Designing a nanobody against Arabidopsis At3g15140

The target is the uncharacterized exonuclease domain-containing protein At3g15140 from Arabidopsis thaliana.

Target sequence: MASAFSAFRVSLSRISPFRDTRFSYPATLALAHTKRIMCNSSHSVSPSPSPSDFSSSSSSSSSSPSTFSLMETSENARWRPMCLYYTHGKCTKMDDPAHLEIFNHDCSKELRVAAADLERKKSQEFNFFLVIDLEGKVEILEFPILIVDAKTMEVVDLFHRFVRPTKMSEQAINKYIEGKYGELGVDRVWHDTAIPFKQVVEEFEVWLAEHDLWDKDTDWGLNDAAFVTCGNWDIKTKIPEQCVVSNINLPPYFMEWINLKDVYLNFYGREARGMVSMMRQCGIKLMGSHHLGIDDTKNITRVVQRMLSEGAVLKLTARRSKSNMRNVEFLFKNRIK

Starting nanobody, numbered sequentially along the chain: QVQLVESGGGLVQAGGSLRLSCAASGFTFSDYTMAWFRRAPGKEREFVAAISRSGGETFYTDSVKGRFTISRDHAKNTVSLQMNSLRPEDTAVYYCAAEWKVSQTGEMNEWEMWGQGTRVTVSA

The two are predicted to dock like this:
């Protein structure tokens, strides 16, 4: 029964004085037909895109010696790659047992929370955390988001898009995509589904509004939610650079964020300078493809869940100045330098 | 267990050349972007050069372009920095670094693993 739709009751708390913004957004797109993927719900809507090369790449990683184990999530199931058409809301094979045997169609797989995990959990300042881990060097190539309920630690939903560069030659794009995704078998899905960043932002804003996490009347940040990143670079630097390239204004929901590495340092009293370091220190086995953004986002989420279960309180670590968006104020004195 | 060990530092005259090497162990070398940073006396660490996982893409800070070349050897799990036309201002401790994420920045706090450094002194 319980649905991820509007089941969220966002408690309005005192809003930072920085909620005033003068940035404008592109006009609302025509109604999108892509259905939201709903984790933890029996009412998932079947997407309609045709799968392709991804179904042929079910083997373990290309020469990566990382040892992945499914013992953490299910005693009888081994890890399976996510269906990337499913994560885009476009899979047409949701009823095919052979396809489901090869590919995971449950965004909360490996992210389930046991009742015991909540015993030491503390109250959070936000109702939801949006875990994000961008991919791409010059322009963004992948835009994955997982919503985590701050009370239950369960994954609520995901938003996942491949992003098509607009300032690279076709030859440069093809070379880069083959190099990044070719061994993963993901390059075909990327070519079939990638859309320009401006369109990704438009679809993301519709998705945020469906979750009551943001709308065009929201001046600053998210509604009772915060982005969680592994490092500052994605939101601090990459998003503004991409906005310039894409000729769009910096969205107001990217004006503040939580750098998990800084929270980690303050909670455990020790440095972990990246996702793999945090996972190793916490004894969490790396799962999935090391360089696929949705898999990295799931692994970062597993660190978030571990920290919450041990009593961490996730607070904003950085925000931009309204007078100069290039200026970032770091809110923790003790932070990764 | 994870280790990055730099070698090849030393004293060299201006205009000379030096090759630094960084040996990696305790992790899957081919999964990481590799970089060199340096810290001159009394200054903060600064980015010098980086090389992608595959070795197909390289990045350099402006002051070393055309003089320094970064390379990696997957069979030996090493990354190297060939430094030519050295200047006194290249005097620094040089650090090897590794980062999991493919899209990399020159900011120090975004790099996961670090070596202890090797000292390079360029005399006038």
């Amino acid at each position: 029964m319980a649905s991820a739709f509007s089941a969220f009751r966002v408690s309005l708390s005192r809003i930072s004085p920085f909620r005033d913004t003068r940035f404008s957004y592109p006009a609302t797109l025509a109604l999108a037909h892509t259905k939201r993927i709903m984790c933890n719900s029996s009412h998932s809507v079947s997407p309609s895109p045709s799968p392709s090369d991804f179904s042929s790449s079910s083997s373990s990683s290309s020469s990566s010696p990382s040892t992945f184990s499914l013992m953490e999530t299910s005693e009888n199931a081994r890890w399976r790659p996510m269906c990337l058409y499913y994560t885009h809301g476009k899979c047409t094979k949701m009823d095919d047992p052979a396809h489901l045997e090869i590919f995971n169609h449950d965004c909360s797989k490996e992210l389930r929370v046991a009742a015991a995990d909540l015993e030491r959990k503390k109250s959070q300042e936000f109702n939801f955390f949006l875990v994000i881990d961008l991919e791409g060097k010059v322009e963004i190539l992948e835009f994955p988001i997982l919503i985590v309920d701050a009370k239950t630690m369960e994954v609520v939903d995901l938003f996942h898009r491949f992003v098509r560069p607009t300032k690279m030659s076709e030859q440069a794009i093809n070379k880069y995509i083959e190099g990044k995704y070719g061994e993963l078998g993901v390059d075909r899905v990327w070519h079939d589904t990638a859309i320009p960043f401006k369109q990704v932002v438009e679809e993301f804003e519709v998705w945020l509004a469906e979750h009551d996490l943001w709308d065009k009347d929201t001046d600053w940040g998210l509604n009772d939610a915060a982005f969680v990143t592994c490092g500052n670079w994605d939101i601090k630097t990459k998003i503004p650079e991409q906005c310039v390239v894409s000729n769009i204004n910096l969205p107001p929901y990217f004006m503040e964020w939580i750098n998990l590495k800084d929270v980690y340092l303050n909670f455990y009293g020790r440095e972990a300078r990246g996702m793999v370091s945090m996972m190793r220190q916490c004894g969490i086995k790396l799962m999935g493809s090391h360089h696929l953004g949705i898999d990295d986002t799931k692994n970062i989420t597993r660190v978030v869940q571990r920290m919450l279960s041990e009593g961490a309180v996730l607070k904003l670590t950085a925000r931009r100045s309204k007078s100069n968006m290039r200026n970032v104020e770091f809110l923790f004195k003790n932070r990764i330098k | 267990q994870v280790q990055l060990v730099e070698s090849g530092g030393g004293l060299v005259q201006a205009g000379g050349s030096l090759r630094l090497s960084c040996a990696a162990s305790g992790f899957t070398f081919s999964d990481y972007t590799m970089a060199w940073f340096r810290r001159a006396p009394g200054k903060e660490r600064e980015f010098v050069a980086a090389i992608s996982r595959s070795g197909g893409e390289t990045f350099y800070t402006d002051s070393v372009k055309g003089r320094f070349t970064i390379s990696r050897d997957h069979a030996k799990n090493t990354v190297s920095l060939q430094m030519n036309s050295l200047r006194p201002e290249d005097t620094a401790v040089y650090y090897c670094a590794a980062e999991w994420k493919v899209s990399q920045t020159g900011e120090m706090n975004e790099w996961e693993m670090w070596g202890q450094g090797t000292r390079v002194t360029v005399s006038a």

Every structure and change in binding described here is computed, not measured.

Problem: The binder's Asn109, in CDR3, hydrogen-bonds through its backbone to target Lys261 and rests against Ile336 and Lys337. Is p.Asn109Ala anything to worry about?

Solution: Yes, binding is predicted to worsen sharply. No reliable bound arrangement emerges. Alanine has the same backbone, so the side-chain amide probably helps support this part of the loop.

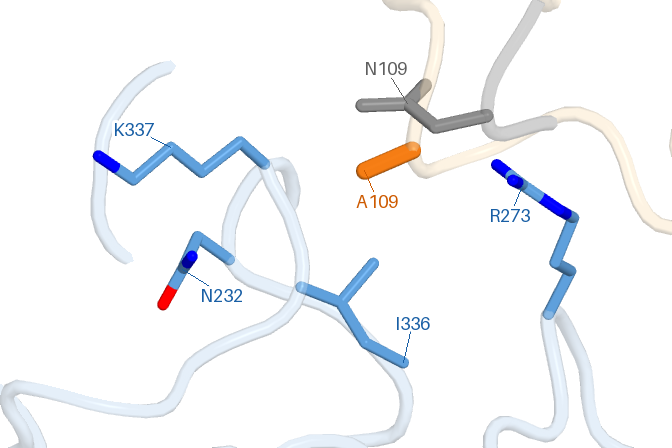
The p.Asn109Ala site, with the old side chain gray, the new one orange, and target Asn232, Arg273, Ile336 and Lys337 blue. Dashes in these pictures mark polar contacts in a single prediction; the text counts only contacts that most of the models share.

Problem: Suppose the same binder asparagine, beside target Lys261, Ile336 and Lys337, undergoes p.Asn109Glu. What happens to binding?

Solution: Predicted binding decreases greatly, and the nanobody's placement becomes uncertain. An acid near two lysines sounds attractive, but glutamate may be too long or too costly to pull out of water.

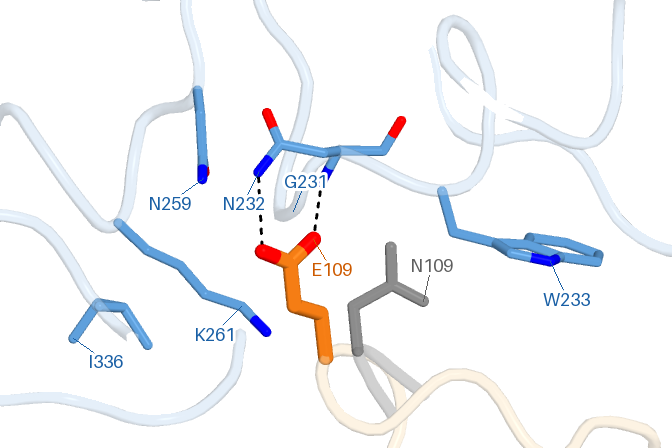
The p.Asn109Glu site, old binder overlaid on the new pose, with target Asn232, Trp233, Lys261 and Ile336.

Problem: The binder's Thr28, in CDR1, has no lasting contact with the target. Does p.Thr28Trp weaken or strengthen the grip?

Solution: It weakens the predicted grip severely, leaving no trustworthy pose. The contacts do not explain why. The starting design remains the template, the best design so far, on which each variant is built.

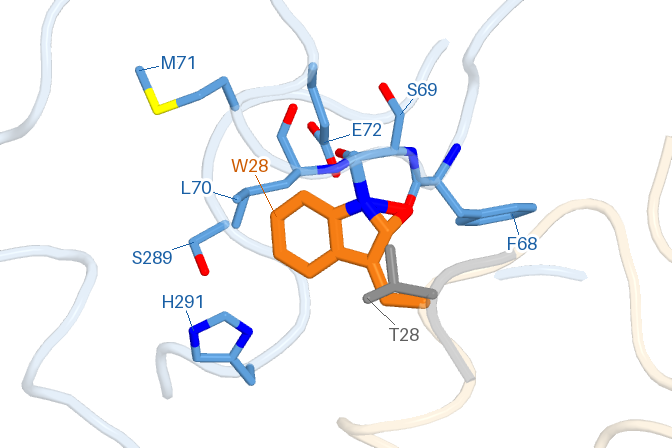
The p.Thr28Trp site, old binder overlaid on the new pose, with target Phe68, Leu70, Met71 and His291.

Problem: Binder Asn109 still meets target Lys261, Ile336 and Lys337. Should p.Asn109Ser concern us?

Solution: No, it is predicted to enhance binding, and this variant becomes the template. Serine keeps those contacts, although the pose shifts and binder Glu110 loses its salt bridge to target Lys261. A compact hydroxyl may offer asparagine's uncharged polarity with an easier fit.

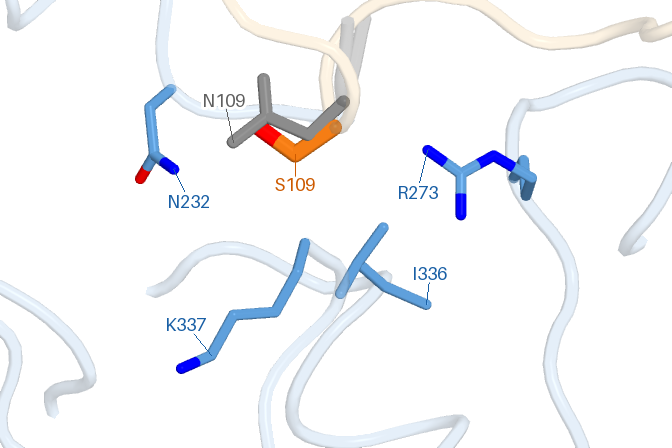
The p.Asn109Ser site with target Asn232, Arg273, Ile336 and Lys337.

Problem: Binder Arg53, in CDR2, leans on and hydrogen-bonds to target His291, near the similarly charged Lys180. Binder Trp111, in CDR3, hydrogen-bonds through its backbone to target Arg273. What happens with p.Arg53Thr and p.Trp111Asp together?

Solution: Computed binding falls steeply, with no dependable pose. Threonine may reach His291 poorly, or the loop may need tryptophan's bulk, but this variant cannot separate the two.

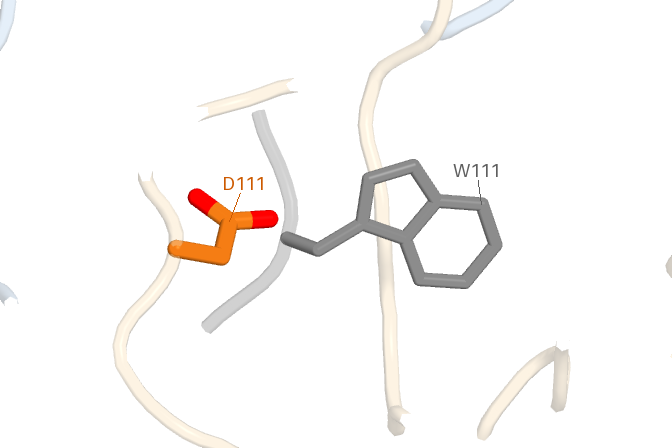
The p.Trp111Asp site, old binder overlaid on the new pose, with no target residue near enough to draw.

Problem: The template's Ser109 sits against target Ile336 and Lys337, its backbone bonded to Lys261. Does p.Ser109Gly loosen or tighten the grip?

Solution: It is predicted to loosen it greatly, and the binder cannot be placed with confidence. Glycine removes the hydroxyl and adds flexibility, either of which could unsettle the loop.

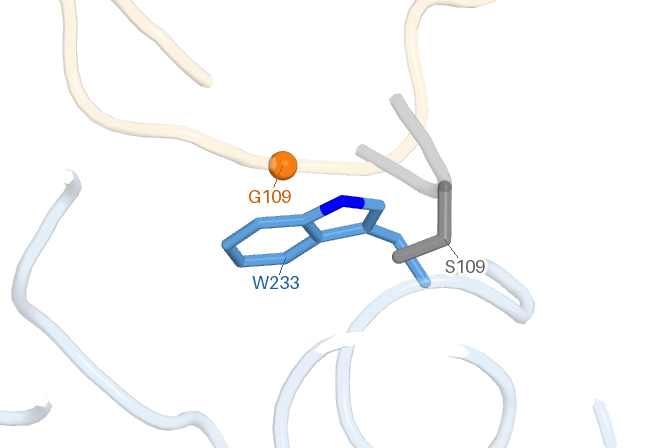
The p.Ser109Gly site, old binder overlaid on the new pose, with target Trp233.

Problem: Binder Lys101, in CDR3, lies against target Asp133 and forms salt bridges with it and Asp234. Is p.Lys101Asn cause for worry?

Solution: Yes, binding is expected to be far worse. No convincing complex forms, probably because a short, neutral amide cannot replace a positive charge reaching between two acids.

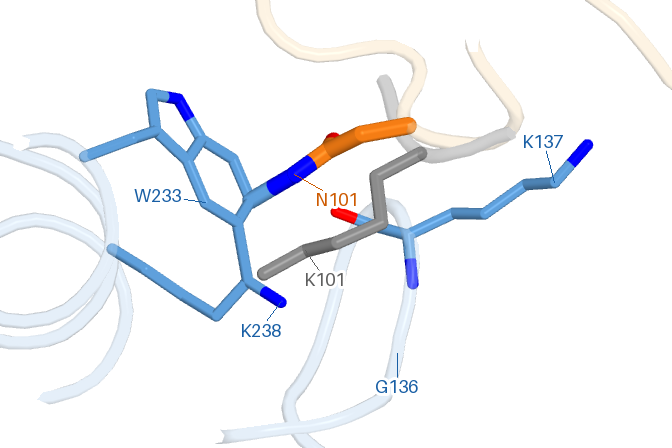
The p.Lys101Asn site, old binder overlaid on the new pose, with target Gly136, Lys137, Trp233 and Lys238.

Problem: Say we introduce p.Ser109Val where the binder's serine meets target Lys261, Ile336 and Lys337. How does binding respond?

Solution: Predicted binding drops sharply, and the pose is unresolved. Valine is branched and nonpolar. Taken with alanine, glutamate and glycine, it suggests that this position needs a small, uncharged side chain able to hydrogen-bond.

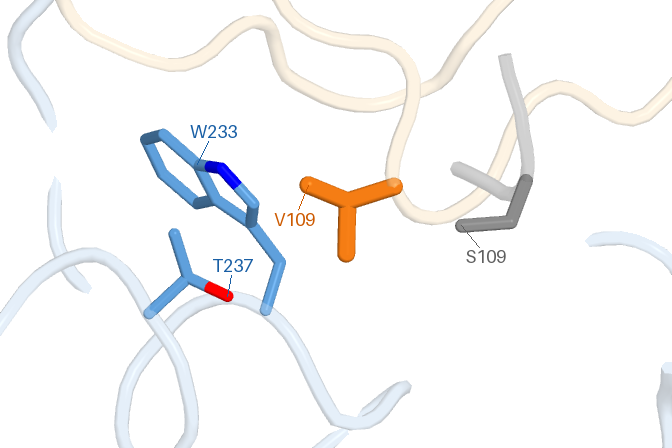
The p.Ser109Val site, old binder overlaid on the new pose, with target Trp233 and Thr237.

Problem: In the binder's CDR3, Val102 rests on target Gly136 and Lys137, while the backbone of Met108 hydrogen-bonds to target Arg273. Do p.Val102Asp and p.Met108Thr weaken or strengthen the hold?

Solution: They strengthen the predicted hold greatly, and both enter the template. In a shifted pose, Asp102 still touches target Lys137 and gains a salt bridge to Lys180, despite approaching the acidic Glu135. Thr108 keeps the Arg273 bond and adds one to the backbone of target Lys337. An acid plausibly suits the neighboring lysines, but either mutation could account for the gain.

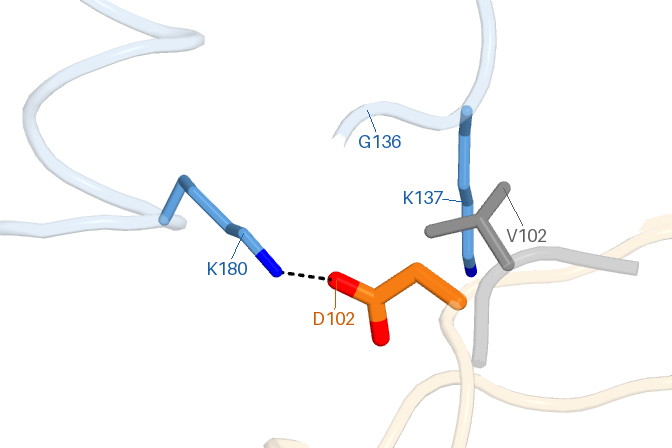
The p.Val102Asp site with target Gly136, Lys137 and Lys180.

Problem: Binder Asp31, in CDR1, hydrogen-bonds through its backbone to target His291, which binder Arg53 also touches and bonds to. Should we worry about p.Asp31Asn with p.Arg53Leu?

Solution: A little: binding is predicted to worsen slightly, so the template stands. Asn31 keeps its backbone bond and touches target His290, and binder Asp102 gains a salt bridge to target Lys137. Leu53 still lies against His291, but its side chain cannot hydrogen-bond, which may contribute to the small loss.

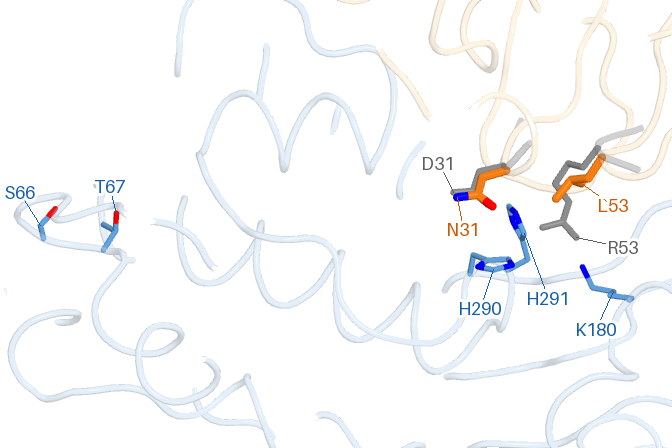
The p.Asp31Asn and p.Arg53Leu sites with target Lys180, His290 and His291.

Problem: Binder Arg53 bonds to target His291, while Ser103, in CDR3, only grazes target Lys137 and Trp233. What happens with p.Arg53Thr and p.Ser103Met?

Solution: Predicted binding stays about the same, and the template is kept. Thr53 hardly reaches His291, Met103 settles against Trp233, and binder Asp102 switches its salt bridge from target Lys180 to Lys137. Gains and losses may cancel. This hints that p.Trp111Asp drove the earlier collapse, though the template has since changed.

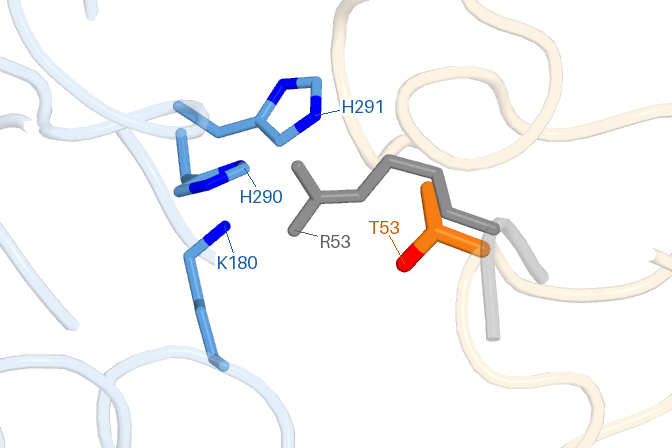
The p.Arg53Thr site with target Lys180, His290 and His291.

Problem: Binder Ser103 brushes target Lys137 and Trp233, and its neighbor Gln104 just reaches Lys137. Do p.Ser103Lys and p.Gln104Tyr loosen or tighten the grip?

Solution: They tighten the modelled grip, and this variant becomes the template. Lys103 lies against target Trp233, Tyr104 against Lys137, and binder Glu110 gains contact with target Asn232. Each mutation pairs a lysine with an aromatic ring, which probably improves packing, though their separate contributions are unknown.

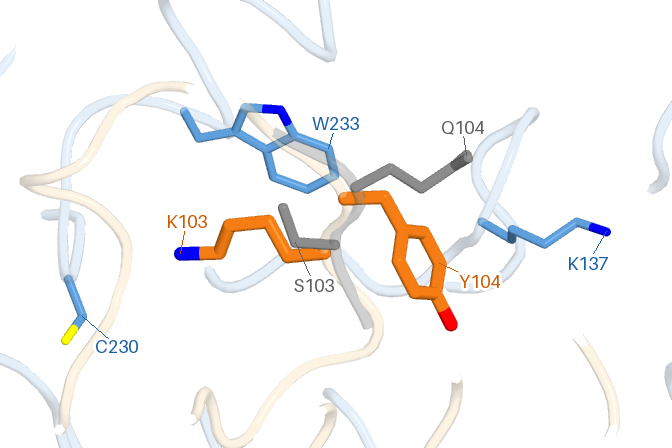
The p.Ser103Lys and p.Gln104Tyr sites with target Lys137, Cys230 and Trp233.

Problem: Binder Lys101 forms salt bridges with target Asp133 and Asp234 and hydrogen-bonds to the Leu134 backbone. Binder Lys103 rests on target Trp233. Are p.Lys101His and p.Lys103Phe a concern?

Solution: Yes, binding is predicted to worsen, so neither is kept. Phe103 maintains the Trp233 contact, and His101 touches and hydrogen-bonds to Asp133, but the salt bridges disappear. Histidine is mostly neutral, making lost charge a likely cause, though the paired mutations leave that unproven.

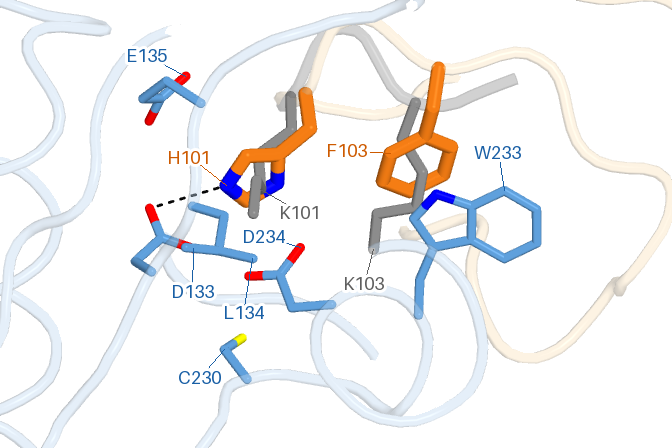
The p.Lys101His and p.Lys103Phe sites with target Asp133, Leu134, Trp233 and Asp234.

Problem: Binder Trp100, in CDR3, nestles among target Met275, Val276, Leu286 and His291, hydrogen-bonding to His291 and Asp296. What does p.Trp100Asn do to binding?

Solution: Predicted binding decreases. Asn100 only skims target Met275, Val276 and His290, and binder Asp31 and Arg53 let go of His291. New contacts from binder Gln1 to target Arg9 and Ser11 do not compensate. Asparagine is probably too small and polar for this largely hydrophobic patch.

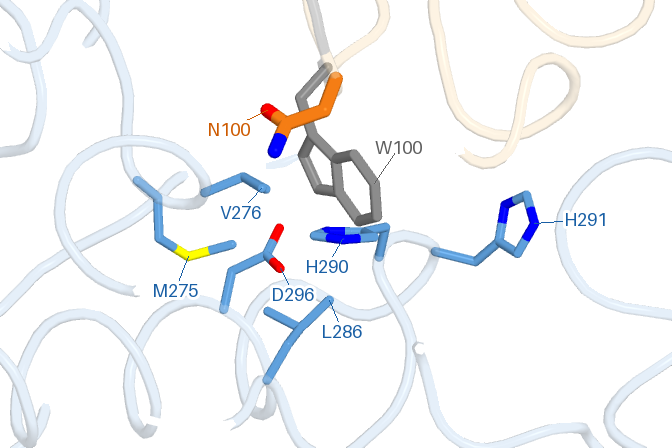
The p.Trp100Asn site with target Met275, Val276, Leu286, His290, His291 and Asp296.

The best design overall carries p.Val102Asp, p.Ser103Lys, p.Gln104Tyr, p.Met108Thr and p.Asn109Ser. It is predicted to bind far better than the start, with a confidently modelled interface.

Its sequence: QVQLVESGGGLVQAGGSLRLSCAASGFTFSDYTMAWFRRAPGKEREFVAAISRSGGETFYTDSVKGRFTISRDHAKNTVSLQMNSLRPEDTAVYYCAAEWKDKYTGETSEWEMWGQGTRVTVSA

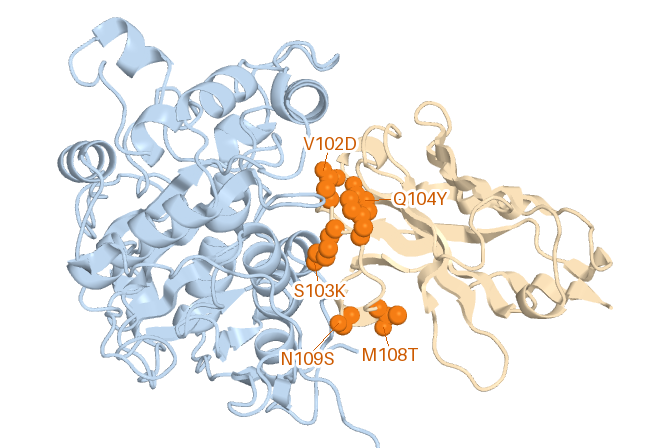
The whole final complex, target pale blue and binder pale orange, with side chains that differ from the start as orange spheres.

The predictions favor an interface carried mainly by the binder's CDR3. They call for a large aromatic at 100, against target Met275, Val276 and Leu286, and a long, positive side chain at 101, between target Asp133 and Asp234. At 109, small, polar and uncharged works best, with serine ahead of asparagine.

Binder Asp102 with Thr108, and Lys103 with Tyr104, are favored as pairs, between them engaging target Lys180, Arg273, Trp233 and Lys137. Binder Glu57, Phe59, Glu107, Glu110 and Glu112 also line the modelled interface, but no variant tests them. Binder Arg53 appears more replaceable.

The predictions argue against neutralizing binder Lys101, shrinking Trp100, putting tryptophan at 28, or using alanine, glycine, valine or glutamate at 109. Aspartate at 111 is probably best avoided too.